The target is a CoA-binding domain-containing protein from Gemmataceae.

Target sequence: MAQPTIAIIGASADRAKFSNKAIRAYLKAGYTVYPVHPTATTIEGLTVYPNVAALPVSQLDRASLYLPPAIGVTVLPDLAKLQIGELYLNPGADGPEVIAKAQELGLNALQACSLIAAGFHDDPDA

Starting minibinder sequence: QKRYRKKELIEKLRKVALKYYGDDPEKMAKAEEFLERMLRTNPNYENYTISEGFLLLKMYVEPNF

A model of the two together, with the target as the first chain:
């Protein structure tokens, strides 16, 4: 039985951050979770990948962006090389430059919160 | 856990935003910016609870990336 997959881009080991809450929420929701962060090696017991190109998959059901727009826009070309079901541009990451670039690259980008999409409205462990 | 249409949710969220950010003009301005943006989105409409709506507002005002 194949588990659905999600990449959390802009992952953090800080459990107060939204990206960490998303990792924990998607683990509870039964996803295989791929955290992406340039320098961290382990987050919530998971292997962390330094960038999107390093992900061990060619396909994702979901990808979720937790980056400032100026940085997030630079990640999109590598995401466009994967088959991605839904790309979540969370509030604060959904700048107009990110939306425009995602549209240019043909990414299925949604201005939506990936925590809500997993069935959570707050910290999954609270 | 009641779900609201966007227009009704925006009114309730403004009250919550005033409670949390009313004393911080910069954060309250970001909260109003978010609420205005919600009004402009396509009326391909989704119902949200107050908790879900506040999560969206909080992430916009204080993304903490």
């Amino acid at each position: 039985m194949a588990q659905p997959t999600i990449a959390i881009i802009g992952a953090s080991a800080d459990r107060a951050k939204f990206s960490n809450k998303a990792i924990r929420a998607y683990l509870k929701a039964g996803y295989t979770v791929y955290p992406v962060h340039p320098t961290a090696t382990t987050i919530e017991g998971l292997t962390v990948y330094p960038n999107v190109a390093a992900l061990p998959v060619s396909q994702l059901d979901r990808a979720s962006l937790y980056l400032p727009p100026a940085i997030g826009v630079t990640v999109l070309p590598d995401l466009a090389k994967l088959q991605i079901g839904e790309l979540y541009l969370n509030p604060g990451a959904d700048g107009p430059e990110v939306i425009a670039k995602a549209q240019e690259l043909g990414l299925n980008a949604l201005q939506a919160c990936s925590l809500i999409a997993a069935g959570f409205h707050d910290d999954p462990d609270a | 856990q009641k779900r609201y249409r966007k227009k009704e949710l925006i009114e309730k969220l403004r009250k919550v935003a005033l409670k949390y950010y009313g004393d911080d003009p910069e954060k309250m301005a970001k909260a109003e910016e978010f609420l205005e943006r919600m009004l402009r989105t396509n009326p391909n409409y989704e119902n949200y609870t107050i908790s879900e709506g506040f999560l969206l507002l909080k992430m916009y005002v204080e993304p903490n990336f």

All structures and binding effects described here are computed predictions, and none is an experimental measurement.

## Mutant 1: K2P+N44H

Binder loop residues K2 and N44 make no lasting contact with the target. Should K2P+N44H be considered a predicted gain-of-binding mutant?

Yes, it gains binding in the model and becomes the parent sequence. H44 rests against target Q111, while P2 stays uninvolved. The ring plausibly adds contact surface, though neither mutation is tested alone.

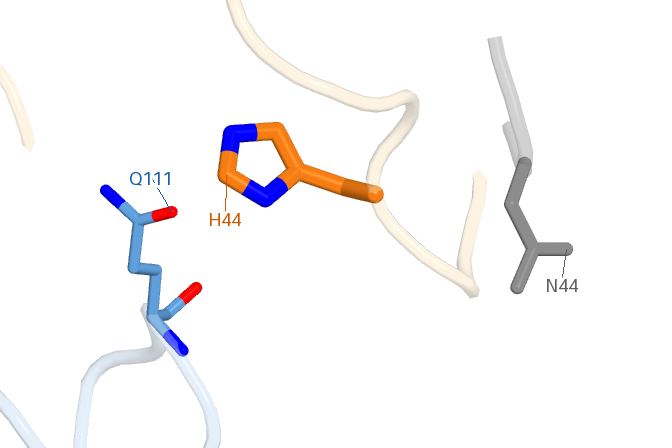
N44H near target Q111, with the old binder laid onto the new pose; old side chains are gray, new ones orange and target residues blue. These views use one predicted model apiece and draw its polar contacts as dashes; a bond that most other predictions lack is treated as absent in the text.

## Mutant 2: R37N+E52H+Y60F

Binder R37, in helix 2, forms a salt bridge and a hydrogen bond with target D94. In helix 3, E52 touches target I116 and hydrogen-bonds to H121, and Y60 lies against target P91. Would R37N+E52H+Y60F strengthen the predicted grip?

No, it weakens it greatly. Short, neutral N37 loses D94, H52 keeps its neighbors without the hydrogen bonds, and F60 only grazes P91. Binder K58 also loses a salt bridge to target D123. These lost polar interactions probably share the blame.

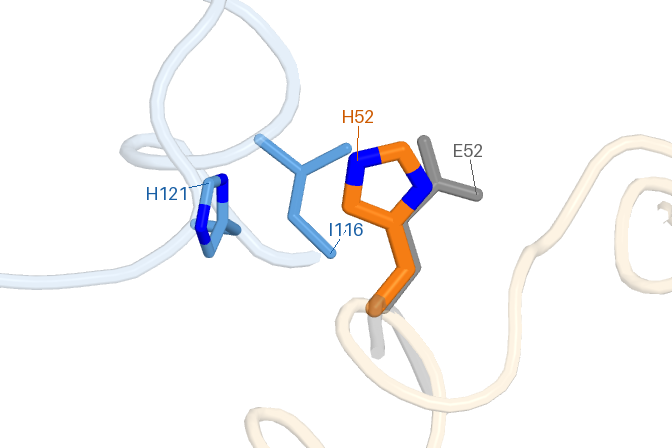
E52H beside target I116 and H121.

## Mutant 3: R37H+K58N

Binder R37 and K58 pair with target D94 and D123, respectively. Does R37H+K58N give better predicted affinity than the parent sequence has?

No, far poorer. The model cannot place this binder reliably, so its contacts are unknown. Both replacements are shorter and largely uncharged, which would be expected to cost both salt bridges.

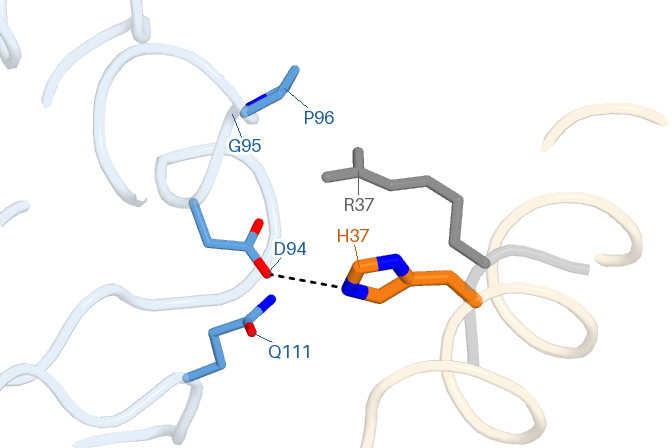
R37H with target D94, G95, P96 and Q111.

## Mutant 4: L9K+M28L+E52Q

Binder L9 and M28, in helices 1 and 2, have no stable target partners, whereas E52 meets target I116 and H121. Is L9K+M28L+E52Q likely to hurt the modelled interaction?

Yes, it likely hurts it badly. Q52 retains I116 but loses H121, and K9 and L28 remain off the interface. Losing H121 may matter, but replacing a hydrophobic leucine with lysine could also disturb the binder's fold.

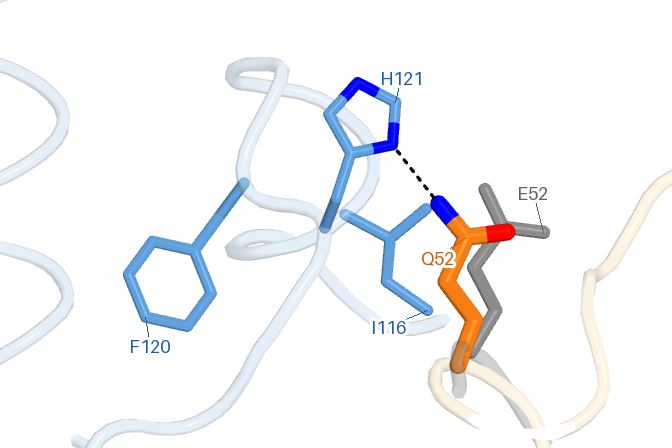
E52Q with target I116, F120 and H121.

## Mutant 5: S51Y+F65L

Binder S51 brushes target H121 and D122. The terminal F65 nestles among target Y66, L67, P68, G92 and A93, with a backbone hydrogen bond to K17. What is the expected effect of S51Y+F65L?

It is expected to diminish binding sharply. Y51 finds no partner, and L65 leaves the pocket for target F18. Leucine is hydrophobic too, but it may lack the broad, flat face this pocket suits.

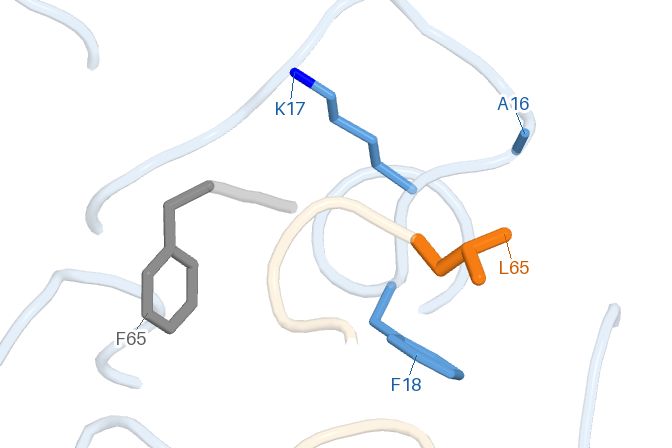
F65L near target A16, K17 and F18, with the old binder laid onto the new pose.

## Mutant 6: M59S+N64W

From helix 3, binder M59 reaches target F18, N90, P91 and C113, while N64 in the tail touches target K17. Should M59S+N64W count as a predicted gain in binding?

No, the predicted loss is large, and no trustworthy complex emerges. Serine probably leaves the methionine's space unfilled, and tryptophan may crowd the tail.

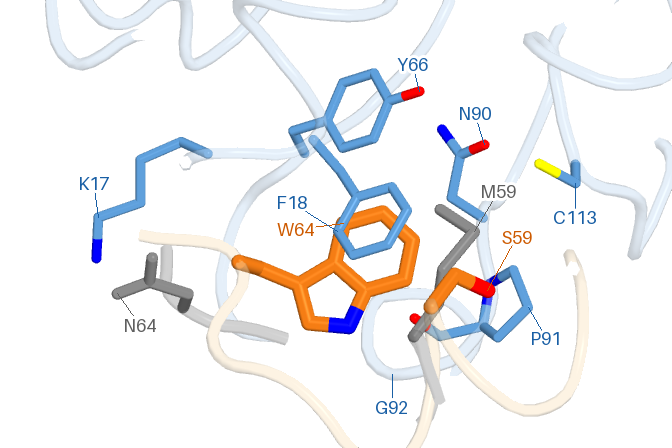
M59S+N64W with target K17, F18, Y66, N90, P91, G92 and C113.

## Mutant 7: E62I+F65Y

Binder E62 skims target F18, and F65 occupies the pocket by target Y66. Would E62I+F65Y tighten the modelled grip?

No, it weakens it. I62 still only skims F18. Y65 stays in the pocket and hydrogen-bonds to the backbone of target P91, G92 and A93, but loses P68, while binder E52 loses target H121. The new bonds may not repay the cost of burying a hydroxyl and shifting the ring.

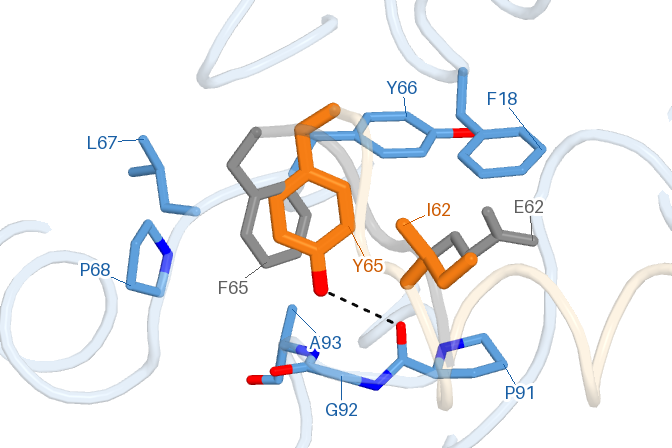
E62I+F65Y with target F18, Y66, L67, P68, P91, G92 and A93.

## Mutant 8: E11K+Y48L+L56A

Binder E11 is off the interface, loop residue Y48 grazes target I116, and L56 in helix 3 contacts target P91, C113 and I116. Does E11K+Y48L+L56A improve on the predicted affinity of the parent sequence?

Yes, predicted affinity is better, and this becomes the parent sequence. L48 settles against I116, A56 makes only slight contact, and K11 makes none. Binder K19 gains a salt bridge to target D125, and binder Y20 engages target P124. Smaller side chains may let the binder reseat, although no single mutation can be credited. The gain comes even as binder E52 loses target H121, so that contact appears dispensable.

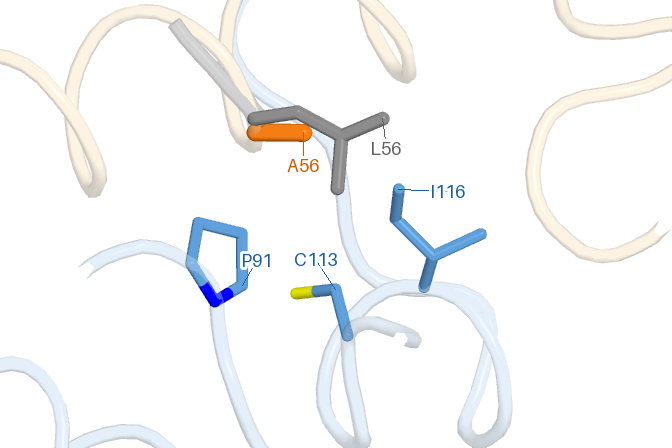
L56A facing target P91, C113 and I116.

## Mutant 9: H44I+Y45L+Y60S

Binder H44 now touches target L110 and A112, Y45 touches A112, and Y60 touches P91. Is H44I+Y45L+Y60S predicted to harm the interaction?

Yes, severely. I44 keeps only A112, L45 disengages, and S60 hardly reaches P91. Removing three rings probably strips away too much contact surface.

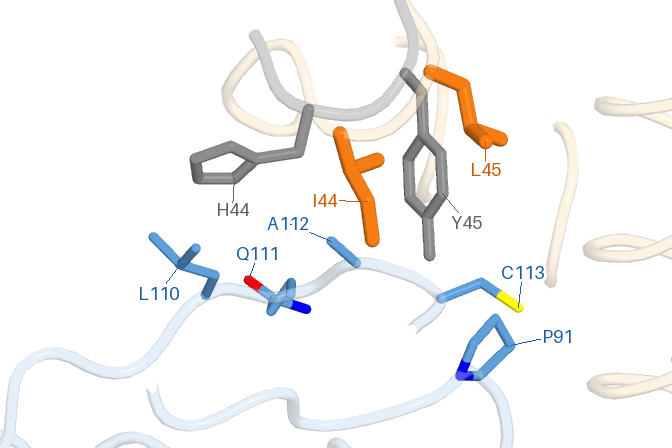
H44I+Y45L with target P91, L110, Q111, A112 and C113.

## Mutant 10: K19V+H44I

Binder K19, in helix 1, pairs with target D125, and H44 lies against target L110 and A112. How is K19V+H44I expected to affect binding?

It is expected to reduce binding greatly. V19 cannot form the salt bridge, and I44 trades L110 for target I116 and A117. Several binder contacts with target D122 also vanish. Both H44I mutants lose L110 and fare poorly, hinting that histidine fits better here.

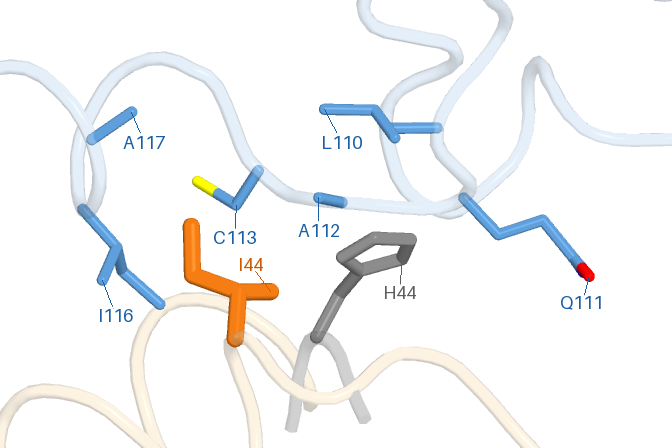
H44I with target L110, Q111, A112, C113, I116 and A117.

## Mutant 11: R37K+E52S

Binder R37 holds both the side chain and the backbone of target D94, and E52 touches target I116. Is R37K+E52S a gain-of-binding mutant in the model?

No, it loses predicted binding. K37 preserves the salt bridge but not the backbone hydrogen bond, and S52 still touches I116. Binder K19 and Y20 release target D125 and P124. Charge alone may not replace arginine's branched hydrogen-bonding group, though E52S could also contribute.

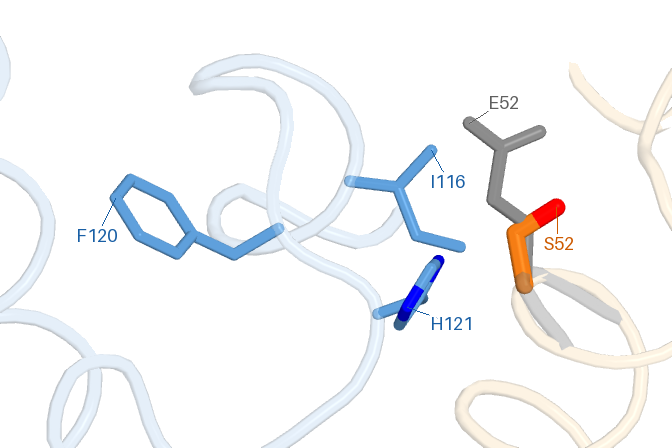
E52S near target I116, F120 and H121.

## Mutant 12: A56F+M59F+F65A

Binder A56 lightly meets target P91 and I116, M59 sits among target F18, Y66, N90, P91 and C113, and F65 fills its pocket. Would A56F+M59F+F65A strengthen the computed hold on the target?

No, it weakens it drastically, leaving the binder's placement uncertain. Two rigid rings may overcrowd the face of helix 3, while alanine would leave the terminal pocket empty.

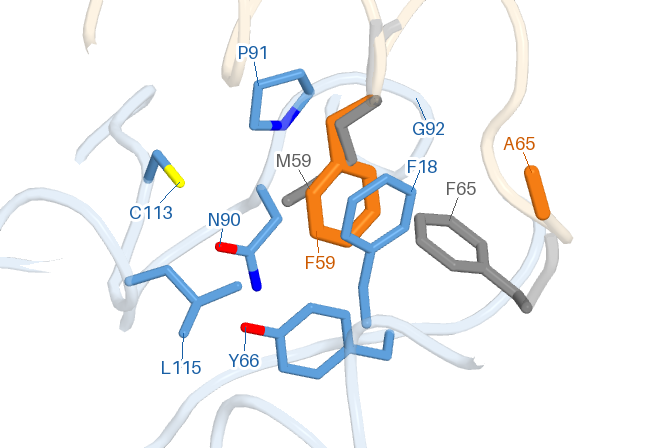
M59F+F65A, laid onto the earlier design's pose, with target F18, Y66, N90, P91, G92, C113 and L115.

## Mutant 13: T41I+E46D

Neither T41 nor E46, both in a binder loop, consistently touches the target. Does T41I+E46D offer better predicted affinity than the parent sequence?

Yes, it does, and it becomes the parent sequence. I41 and binder H44 both contact target Q111, while D46 stays clear. Isoleucine's larger nonpolar surface is a plausible but unisolated cause. The gain comes despite binder F65 losing its hydrogen bond to target K17.

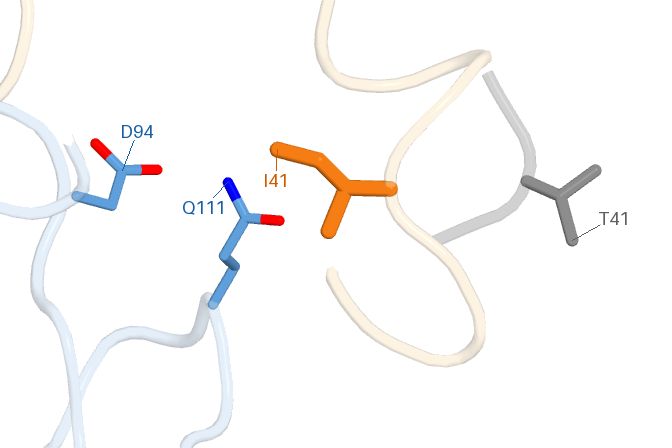
T41I near target D94 and Q111, with the old binder laid onto the new pose.

## Mutant 14: K58W+F65H

Binder K58 now lies along target F18 and pairs with target D122, and F65 remains in its pocket. Is K58W+F65H likely to damage the predicted interaction?

Yes, heavily. W58 keeps F18 but loses the salt bridge, and H65 abandons the pocket for F18, as leucine did. A smaller, more polar ring seems a poor substitute for phenylalanine.

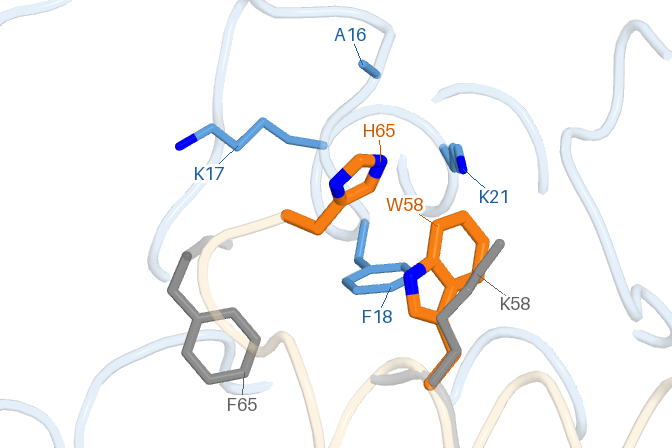
K58W+F65H near target A16, K17, F18 and K21, with the old binder laid onto the new pose.

## Mutant 15: Y45S+N64K

Binder Y45 spans target P91, Q111 and A112, and N64 touches target K17. What should Y45S+N64K do to binding, according to the model?

It is expected to diminish binding markedly. S45 loses all three partners, and binder I41, H44 and L48 also shed contacts, suggesting that tyrosine supports the whole loop. K64 scarcely meets K17, perhaps because their like charges repel.

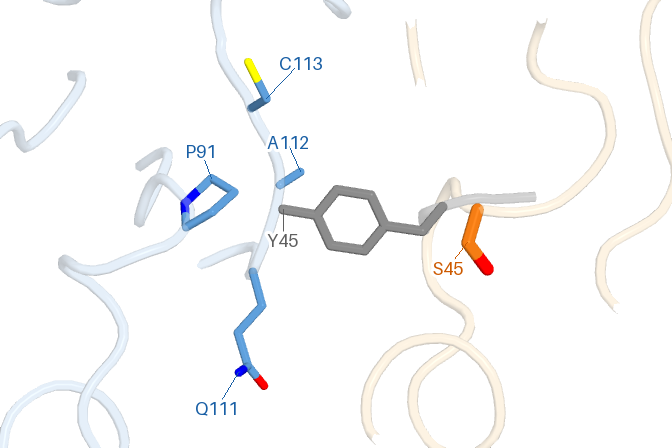
Y45S with target P91, Q111, A112 and C113.

## Mutant 16: Y45N+E52D+P63F

Besides the three contacts of binder Y45, E52 touches target I116 and P63 brushes target F18. Should Y45N+E52D+P63F be considered a predicted gain in binding?

No, the modelled loss is large. D52 keeps I116 and F63 reaches target P68 and G92, but N45 only grazes Q111, and binder H44 and L48 lose contacts. Removing the tyrosine again appears to loosen the loop.

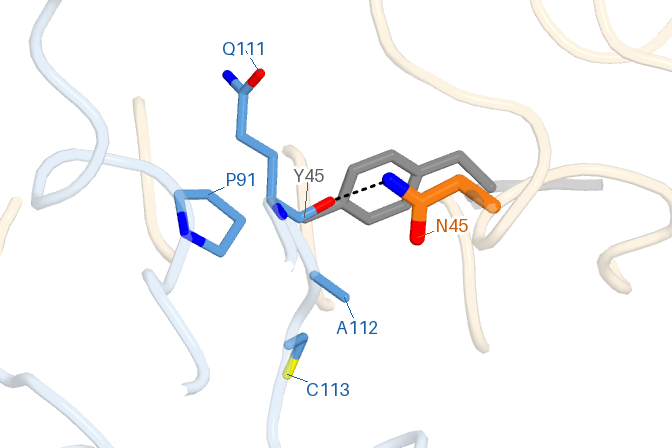
Y45N with target P91, Q111, A112 and C113.

## What does this target want from a binder?

The best design is mutant 13, which carries K2P+E11K+T41I+N44H+E46D+Y48L+L56A. Its interface is confidently modelled, and its predicted binding is far better than at the start.

Final sequence: QPRYRKKELIKKLRKVALKYYGDDPEKMAKAEEFLERMLRINPHYDNLTISEGFLALKMYVEPNF

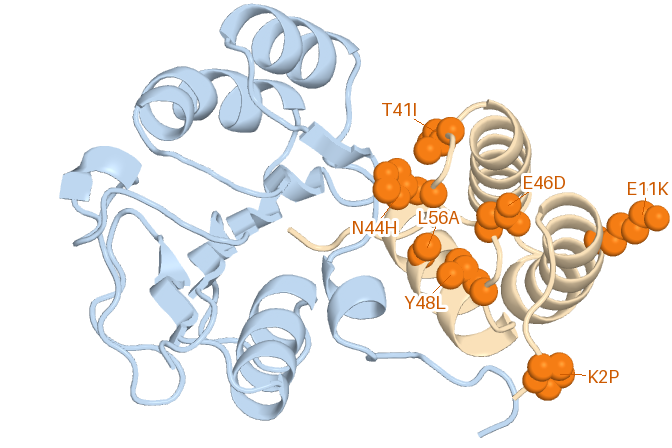
The final complex, with the target pale blue, the binder pale orange and side chains that differ from the start as orange spheres.

The predictions favor a largely nonpolar center. Binder F65 fills the pocket by target Y66 and P68, flexible M59 lies between target F18 and P91, L55 meets target F18, L115 and F120, and binder F34 and Y60 cover target P91. They also favor binder I41, H44 and aromatic Y45 around target Q111, with L48 and E52 against target I116 and room for a small residue at binder position 56. Long, positive side chains suit the acidic edges, with binder R37 at target D94 and K58 at target D122.

Every mutant replacing binder R37, Y45, E52, K58, M59, Y60, N64 or F65 fares worse, although each carries other mutations too. The predictions argue against breaking the salt bridges, shrinking the contacting aromatic residues, crowding helix 3, or adding polar groups at position 65.